A valine on a loop of XlyA, an N-acetylmuramoyl-L-alanine amidase from Bacillaceae, offers a hydrophobic foothold beside a helix rich in glutamine. That loop and helix form the site for our binder, a nanobody of 120 residues.

The target sequence is: MNLIETSDLTKYDASNEEVYHIVKKGDSVSGLAKAYGSTQVQIQQWNGLVDLSLIKVNQRLRVNEF

The starting nanobody is: QVQLQESGGGLVQAGGSLRLSCAASGSTSSIFFMGWYRQAPGKEREQVAGILNDGRTFYADSVKGRFTISRDNDTVYLQMNSLKPEDTAVYYCAAAAPLPGDPDESTTYWGQGTQVTVSS

Predicted complex (target, then binder):
């Protein structure tokens, strides 16, 4: 997990609203949705994935809203 | 329940074209995303193309510029041009809908698959 340490992240990073996650062994889109406060349906639409069971280790997924 | 019926597969020479069709029937109003996967012998199934209800399209890099996905109501099409032997695979139609009872979750419906064979 990468942390960004600033006292006002929302103001400082307004132009970088996306969060990308690098898929690790054992990840599921269900678990990522819960961790980042999004839905499976949102993750499908952001990433262009019709089926969520086929994600691969090292795949870069958008997991948060712009 | 959603049923997907594929058609349009077959044998074609390299450089040729095929057009696949997939008609969705049943409880189709909840489908928000449709697309095509393929699986070649000895390989894992991979997404080829997808189209959202809002018209946004997605393509695998290996087919970009050669394949075009389109949708007319509950039927999705894959126009495949400039076909290569490496496009040989079983092509599967897929449709995503929200999981019944949990609209934030998703389930996938699959067609039976149609064989595409590209000869050199």
């Amino acid at each position: 997990m990468n942390l960004i340490e600033t006292s006002d992240l929302t103001k400082y990073d307004a132009s970088n609203e996306e969060v990308y996650h690098i898929v690790k062994k054992g990840d599921s889109v269900s678990g990522l949705a819960k961790a980042y406060g999004s839905t499976q349906v949102q993750i499908q639409q952001w990433n262009g994935l019709v089926d969520l069971s086929l994600i691969k280790v090292n795949q870069r997924l958008r997991v948060n809203e712009f | 329940q959603v049923q997907l019926q594929e058609s349009g597969g077959g044998l074609v020479q390299a450089g040729g074209s095929l057009r696949l069709s997939c008609a969705a029937s049943g409880s189709t109003s909840s489908i928000f995303f449709m697309g095509w996967y393929r699986q070649a012998p000895g390989k894992e199934r991979e997404q080829v193309a997808g189209i959202l209800n809002d018209g946004r399209t997605f393509y695998a890099d290996s087919v970009k510029g050669r394949f075009t996905i389109s949708r007319d109501n509950d039927t999705v099409y894959l126009q495949m041009n400039s076909l290569k032997p490496e496009d040989t695979a079983v092509y599967y139609c897929a449709a995503a809908a929200p999981l019944p009872g949990d609209p934030d979750e998703s389930t996938t419906y699959w067609g039976q698959g149609t064989q595409v064979t590209v000869s050199s």

Every structure and binding effect described here is a computational prediction, not a measurement. Numbering runs sequentially along each chain, without an antibody scheme.

The valine is the target's V50. At the start, the binder meets its loop with F33 of CDR1, F58 of CDR2, T108 of CDR3 and the framework residues Y37, Q47 and W110. The binder's F32, L52 and D104 to S106 face the target's helix from Q40 to Q45. Each design makes one substitution in the template, meaning the best design so far, and is compared with it.

## Alanine 94

How would you classify A94->F: affinity-enhancing, affinity-reducing or neutral? The prediction is affinity-reducing, so the template stays. A94, at the base of the binder's CDR3, only grazes the target's V50. Such a light contact can look like room to grow, but with phenylalanine the complex cannot be modelled with confidence. A likely reading is that the space takes a methyl group more readily than a ring.

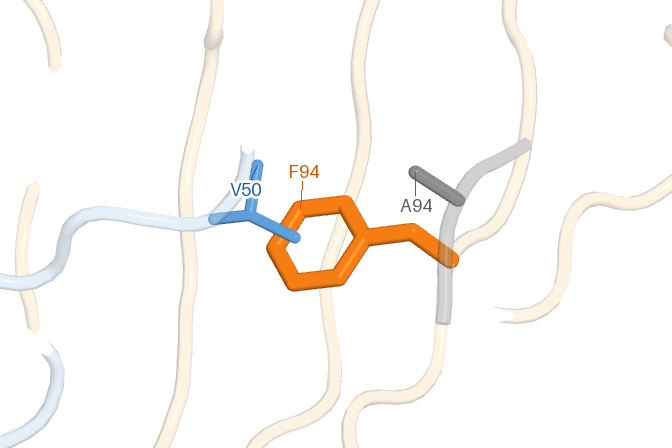
A94->F beside the target's V50, with the old side chain in gray, the new one in orange and target residues in blue. The close-ups each come from a single predicted structure, whose polar contacts are dashed; the text counts only contacts that most of the models share.

## Phenylalanine 33

Does the F33->Y design bind more tightly than the template? No, predicted binding is weaker, and F33 stays. This CDR1 ring lies against the target's Q44, G48, L49 and V50. Tyrosine adds just a hydroxyl, yet no reliable binding arrangement emerges. That hydroxyl needs both space and a hydrogen-bond partner, and this spot may not supply them.

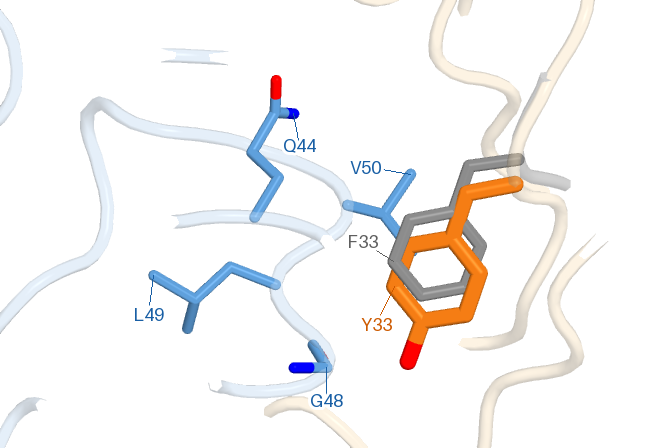
F33->Y with the target's Q44, G48, L49 and V50.

## Arginine 56

Is R56->L better, worse or a tie? It is a computed tie, and the template is unchanged. In the binder's CDR2, arginine only brushes the target's Q45, and leucine makes no lasting contact. Trading a positive charge for a hydrophobic group seems to matter little at this fringe of the interface.

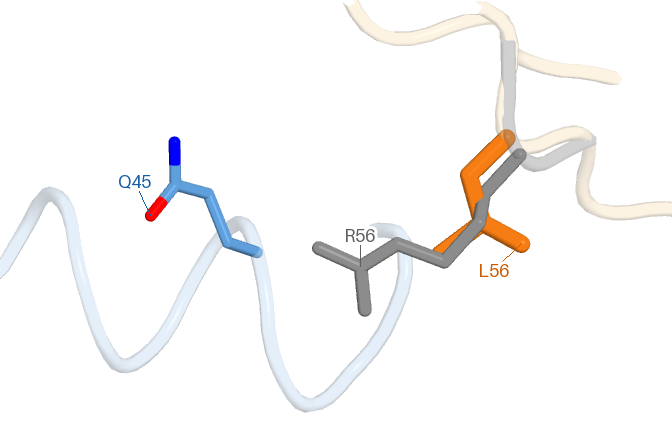
R56->L near the target's Q45.

## Serine 106

Is S106->N harmful or helpful? Harmful, by the prediction, so serine remains. S106 in the binder's CDR3 hydrogen-bonds to the target's Q44 and, through its backbone, to Q40. Asparagine keeps only the Q44 bond. The binder's D104 also loses its backbone bond to Q40, and its F32 loses contact with the target's V41 and Q45. The larger side chain may be easing the nanobody away from the helix.

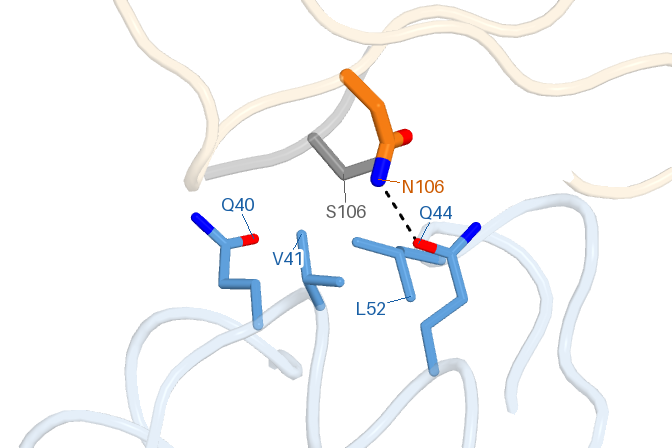
S106->N with the target's Q40, V41, Q44 and L52.

## Phenylalanine 58

Would you expect F58->L to help the binder engage the target? No, it is predicted to hinder engagement severely, and it is dropped. The CDR2 ring rests on the target's G48, whereas the leucine design finds no convincing placement. Glycine leaves its backbone exposed, and a flat ring probably covers that surface better than a branched side chain can.

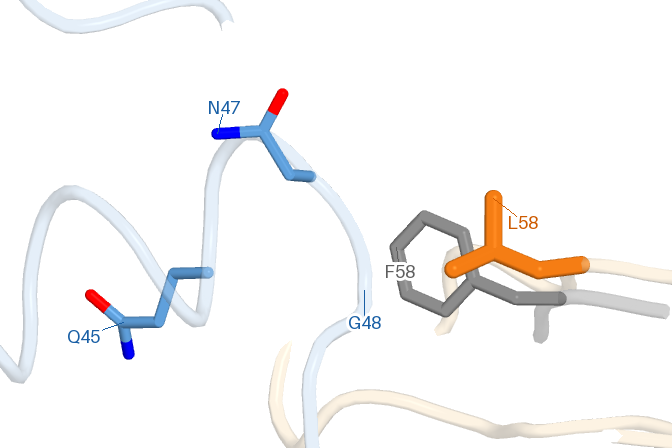
F58->L with the target's Q45, N47 and G48.

## Glutamate 105

Does E105->Q enhance affinity, reduce it or leave it alone? It is predicted to be neutral, so glutamate stays. Both side chains lie against the target's Q40 from this CDR3 position. Glutamine keeps the shape while removing the charge, which suggests that the charge contributes little here.

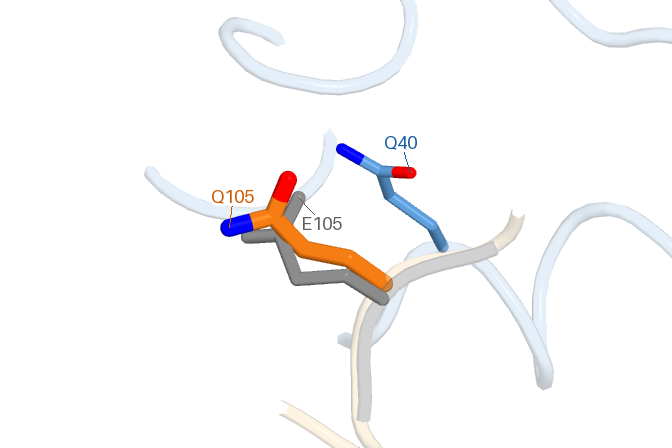
E105->Q beside the target's Q40, with the old binder laid onto the new pose.

## Threonine 108

Does T108->K give tighter binding than the template? No, modelled binding is far weaker, and threonine is retained. T108 in CDR3 sits against the target's D51 and hydrogen-bonds to it. You might picture lysine making a salt bridge with that aspartate, but no trustworthy complex results. Opposite charges need suitable geometry too, and lysine may simply be too long for a partner this close.

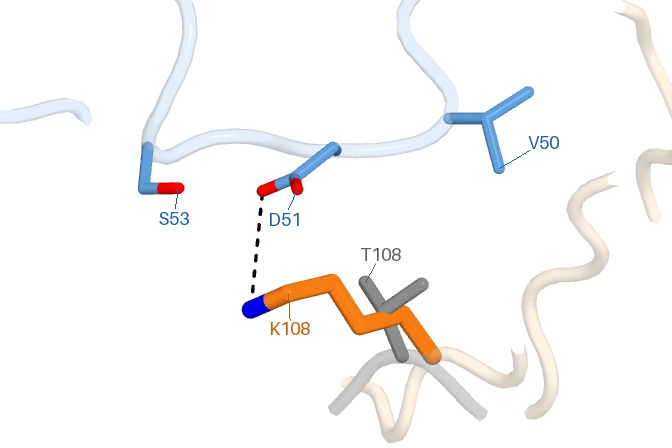
T108->K with the target's V50, D51 and S53.

## Aspartate 104

Would you call D104->S better, worse or a tie? It is predicted to be better, and S104 enters the template. In CDR3, both residues contact the target's T39 and form a backbone-to-backbone hydrogen bond with its Q40, so the contacts do not explain the gain. One possibility is that a small neutral side chain costs less to draw partly out of water than a carboxylate does.

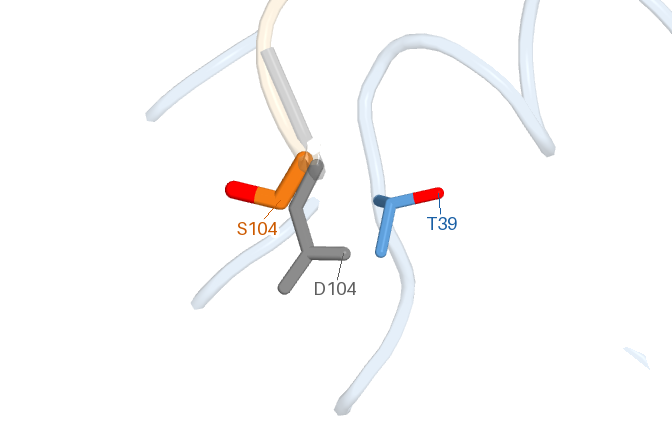
D104->S beside the target's T39.

## Glutamate 105 revisited

Does E105->Y harm or help the template that now carries S104? Neither, the prediction suggests, and it is not adopted. Tyrosine leans on the target's Q40 as glutamate does, and its ring finds no further steady partner. With an acid, an amide and an aromatic ring all faring alike, this CDR3 position looks permissive.

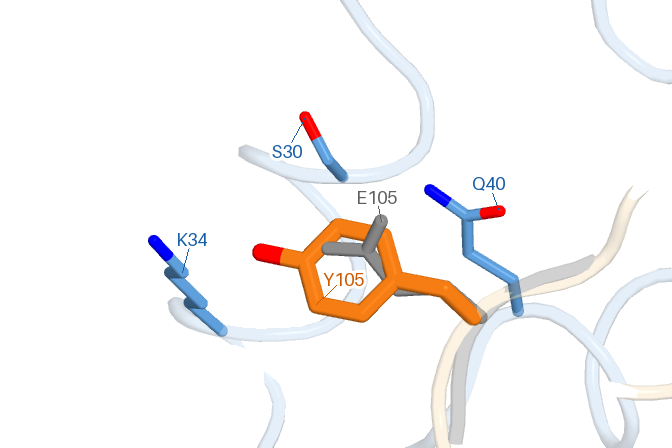
E105->Y with the target's S30, K34 and Q40.

## Proline 103

Should P103->M help the nanobody engage XlyA? No, modelled engagement seems unaffected, and proline stays. This CDR3 residue makes only glancing contact with the target's V41, and so does methionine. A longer hydrophobic side chain evidently need not settle onto a hydrophobic neighbour just because one is nearby.

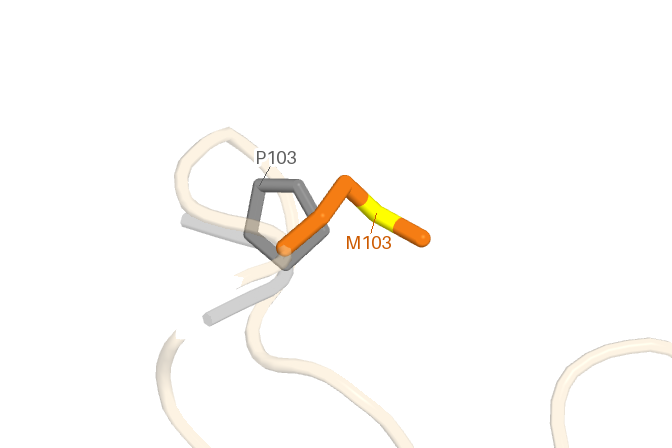
P103->M, with no target residue close enough to be drawn.

## Methionine 34

Is M34->F affinity-enhancing, affinity-reducing or neutral? Its computed effect is neutral, so methionine remains. Either residue at this CDR1 position scarcely reaches the target's V50. Elsewhere, the binder's S104 gains a backbone hydrogen bond with the target's V41, while the binder's A96 loses its contact with V50. These shifts may offset each other.

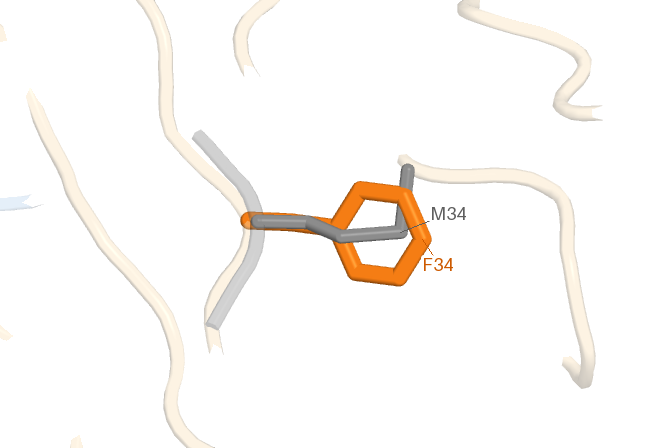
M34->F, with no target residue near enough to appear.

## Phenylalanine 32

Does the F32->I design hold the target more tightly than the template? No, it is expected to bind more weakly, and F32 is kept. The CDR1 ring spans V41, Q44 and Q45 on the target's helix, while isoleucine reaches only V41.

Other contacts rearrange as well. The binder's S104 and W110 gain hydrogen bonds, and its T108 switches from the target's D51 to the V50 backbone. Meanwhile the binder's S106 loses its bond to the target's Q40, and the binder's R45 leaves the target's L54. The new bonds apparently cannot make up for the losses, among them the ring's broad coverage.

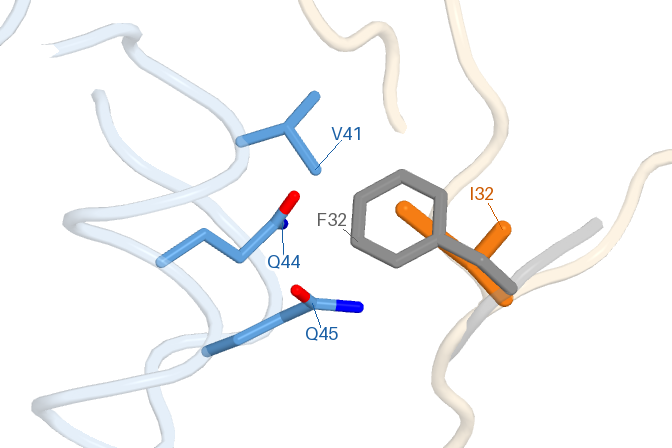
F32->I with the target's V41, Q44 and Q45.

## Tyrosine at position 58

Where does F58->Y fall: better, worse or tied? Worse, as computed, so the template keeps phenylalanine. Tyrosine preserves this CDR2 position's contact with the target's G48, adds one with N47 and hydrogen-bonds to the backbone of Q45. Those contacts do not explain the decline. Perhaps the hydroxyl gives up better bonds with water, or shifts the ring; either way, added contacts do not guarantee a better design.

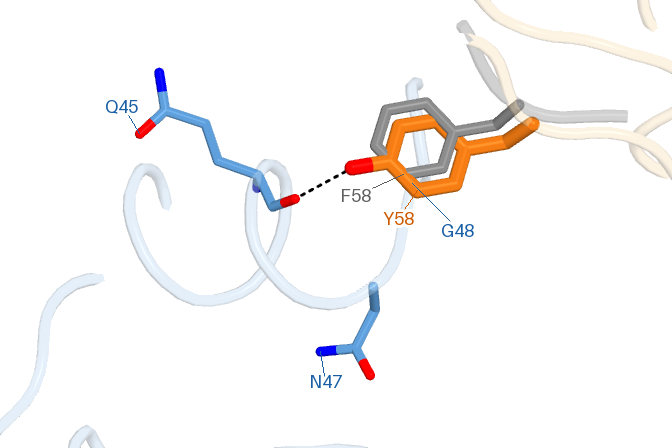
F58->Y with the target's Q45, N47 and G48.

## Leucine at position 58 revisited

With S104 in the template, is F58->L harmful or helpful? It is again predicted to be very harmful, and it is set aside. Once the ring over the target's G48 is gone, there is no dependable model of the complex. Seeing this in both backgrounds strengthens the inference that the position needs a flat shape as well as hydrophobicity.

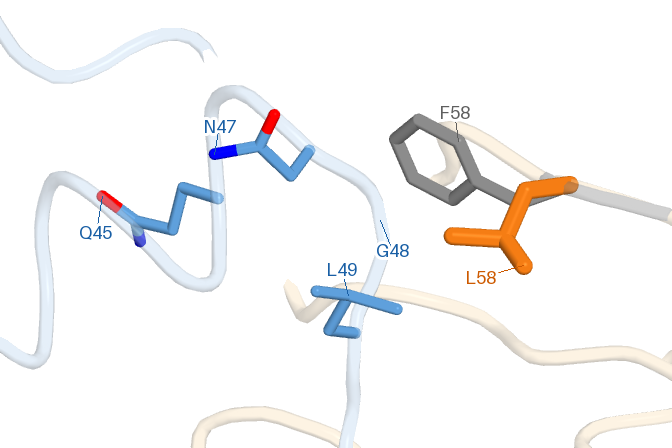
F58->L with the target's Q45, N47, G48 and L49, the variant laid onto the earlier design's pose.

## Phenylalanine 33 revisited

Would you expect F33->I to help engagement? Yes, the prediction says it should, and I33 joins S104 in the template. Isoleucine gives up the ring's contact with the target's Q44 but keeps G48, L49 and V50. The binder's A94 now nestles against V50, and its T108 trades a hydrogen bond to the target's D51 for one to the V50 backbone. The binder's S104 also gains a backbone bond with the target's V41.

Recall that the larger tyrosine fares worse at this CDR1 position. Together the results suggest a tight space, where a compact hydrophobic residue lets its neighbours settle closer.

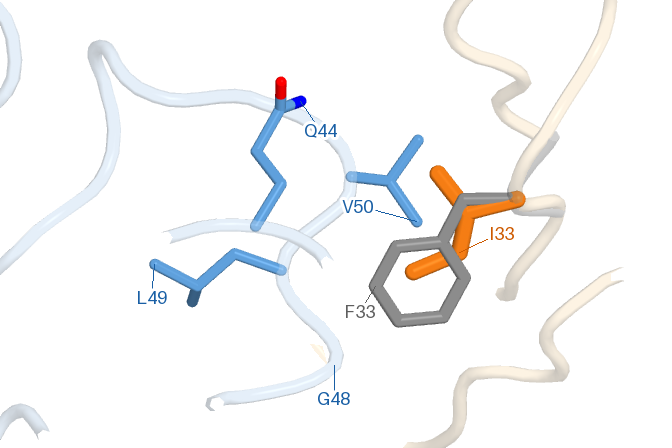
F33->I with the target's Q44, G48, L49 and V50, the old binder laid onto the new pose.

## Proline 103 revisited

Does P103->S raise affinity, lower it or make no difference? Predicted affinity is about the same, and the template stands. Serine, like proline, only skims the target's V41. Since methionine is neutral too, this part of CDR3 seems to depend little on the side chain or on proline's rigidity.

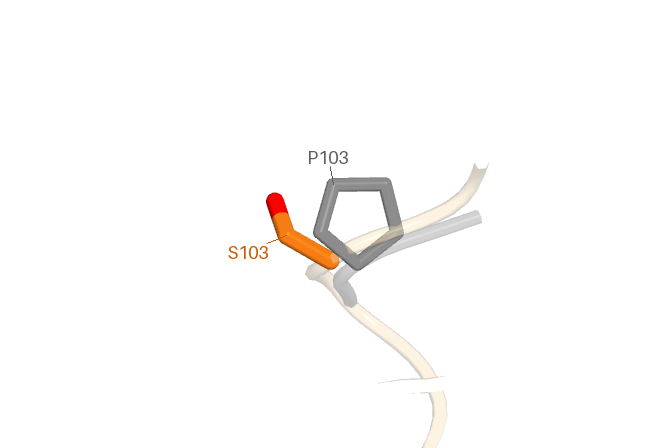
P103->S, with no target residue within drawing distance.

## Serine 106 revisited

Does S106->F tighten binding relative to the template? No, computed binding weakens, and serine stays. Phenylalanine touches the target's V41 but forfeits serine's hydrogen bonds to Q40 and Q44. The binder's T108 regains its bond to the target's D51, yet the binder's F32, R45 and S104 lose contact with the target's V41, L54 and T39, respectively. Both a polar and an aromatic replacement disturb the surroundings, which points to size as the problem at this CDR3 position.

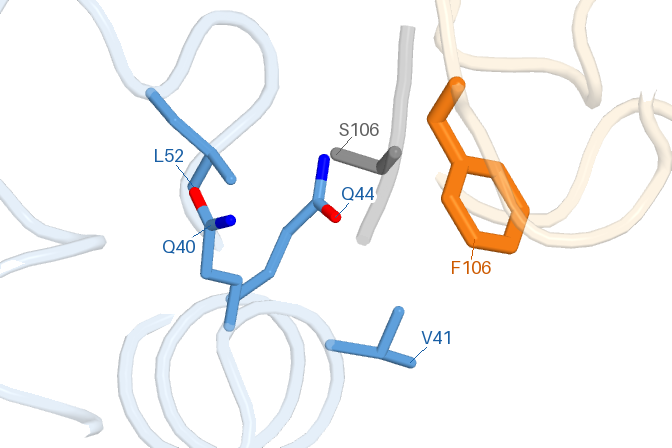
S106->F with the target's Q40, V41, Q44 and L52.

## Proline 98

Is P98->L better than the template, worse or level with it? Better, by the prediction, and L98 is carried forward with I33 and S104. Proline at this CDR3 position has no stable contact with the target, whereas leucine reaches the target's V41. The binder's E105 and T108 stop resting against the target's Q40 and V50, respectively. The new hydrophobic contact plausibly outweighs those losses, though freeing the backbone from proline could also contribute.

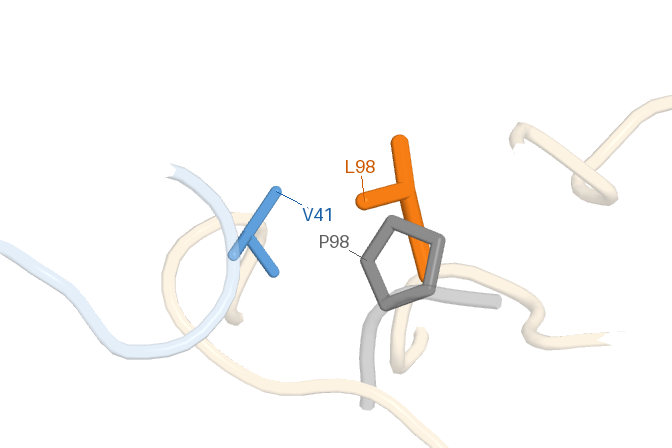
P98->L beside the target's V41.

## Glycine 35

Would G35->Y help the binder engage its target? No, it is expected to hinder engagement greatly, and glycine remains. G35 in CDR1 lies just within reach of the target's V50, and with tyrosine the nanobody has no credible placement. As with the binder's A94, a small residue here probably leaves the room that the valine needs.

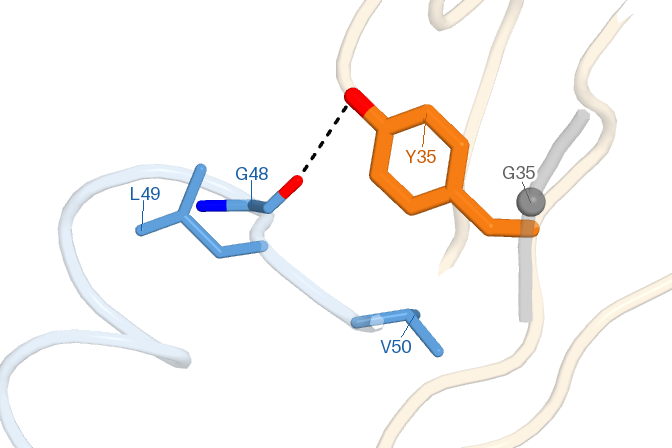
G35->Y with the target's G48, L49 and V50.

## What this target wants

The best design combines F33->I, P98->L and D104->S. It is predicted to be far better than the starting nanobody, and its interface is modelled with confidence.

Its sequence is: QVQLQESGGGLVQAGGSLRLSCAASGSTSSIFIMGWYRQAPGKEREQVAGILNDGRTFYADSVKGRFTISRDNDTVYLQMNSLKPEDTAVYYCAAAALLPGDPSESTTYWGQGTQVTVSS

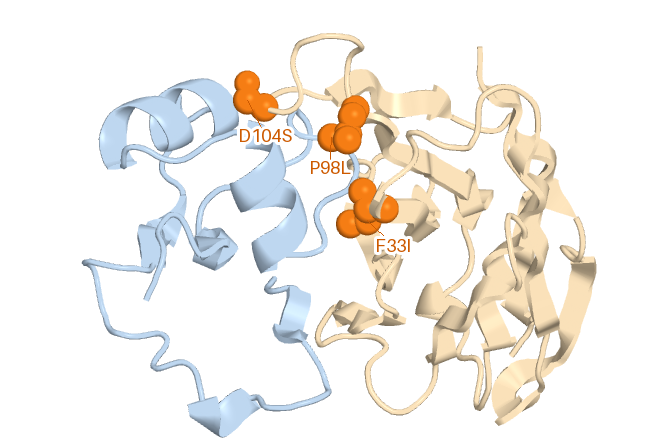
The whole final complex, with the target in pale blue, the binder in pale orange and the side chains that differ from the start as orange spheres.

Around the target's V50 loop, the predictions favor a binder that leaves room: a compact hydrophobic I33, small residues at 35 and 94, and a short polar T108. Over the target's G48 they favor phenylalanine at binder position 58, ahead of tyrosine and far ahead of leucine. The framework contributes too, although no substitution tests it. Its Y37 and Q47 hydrogen-bond to the loop's backbone, while its W110, R45 and E46 meet the target's D51, L54 and K56, respectively, the last through a salt bridge.

Along the target's helix, the predictions favor a broad ring at binder position 32, a leucine at 98 to cover the target's V41, and serines at 104 and 106, where the binder hydrogen-bonds to the target's Q40, V41 and Q44. Binder positions 56, 103 and 105 appear indifferent to the substitutions tried. What the predictions advise against is added bulk at 33, 35, 94 or 106, a long charged side chain at 108, and the loss of the ring at 32 or 58.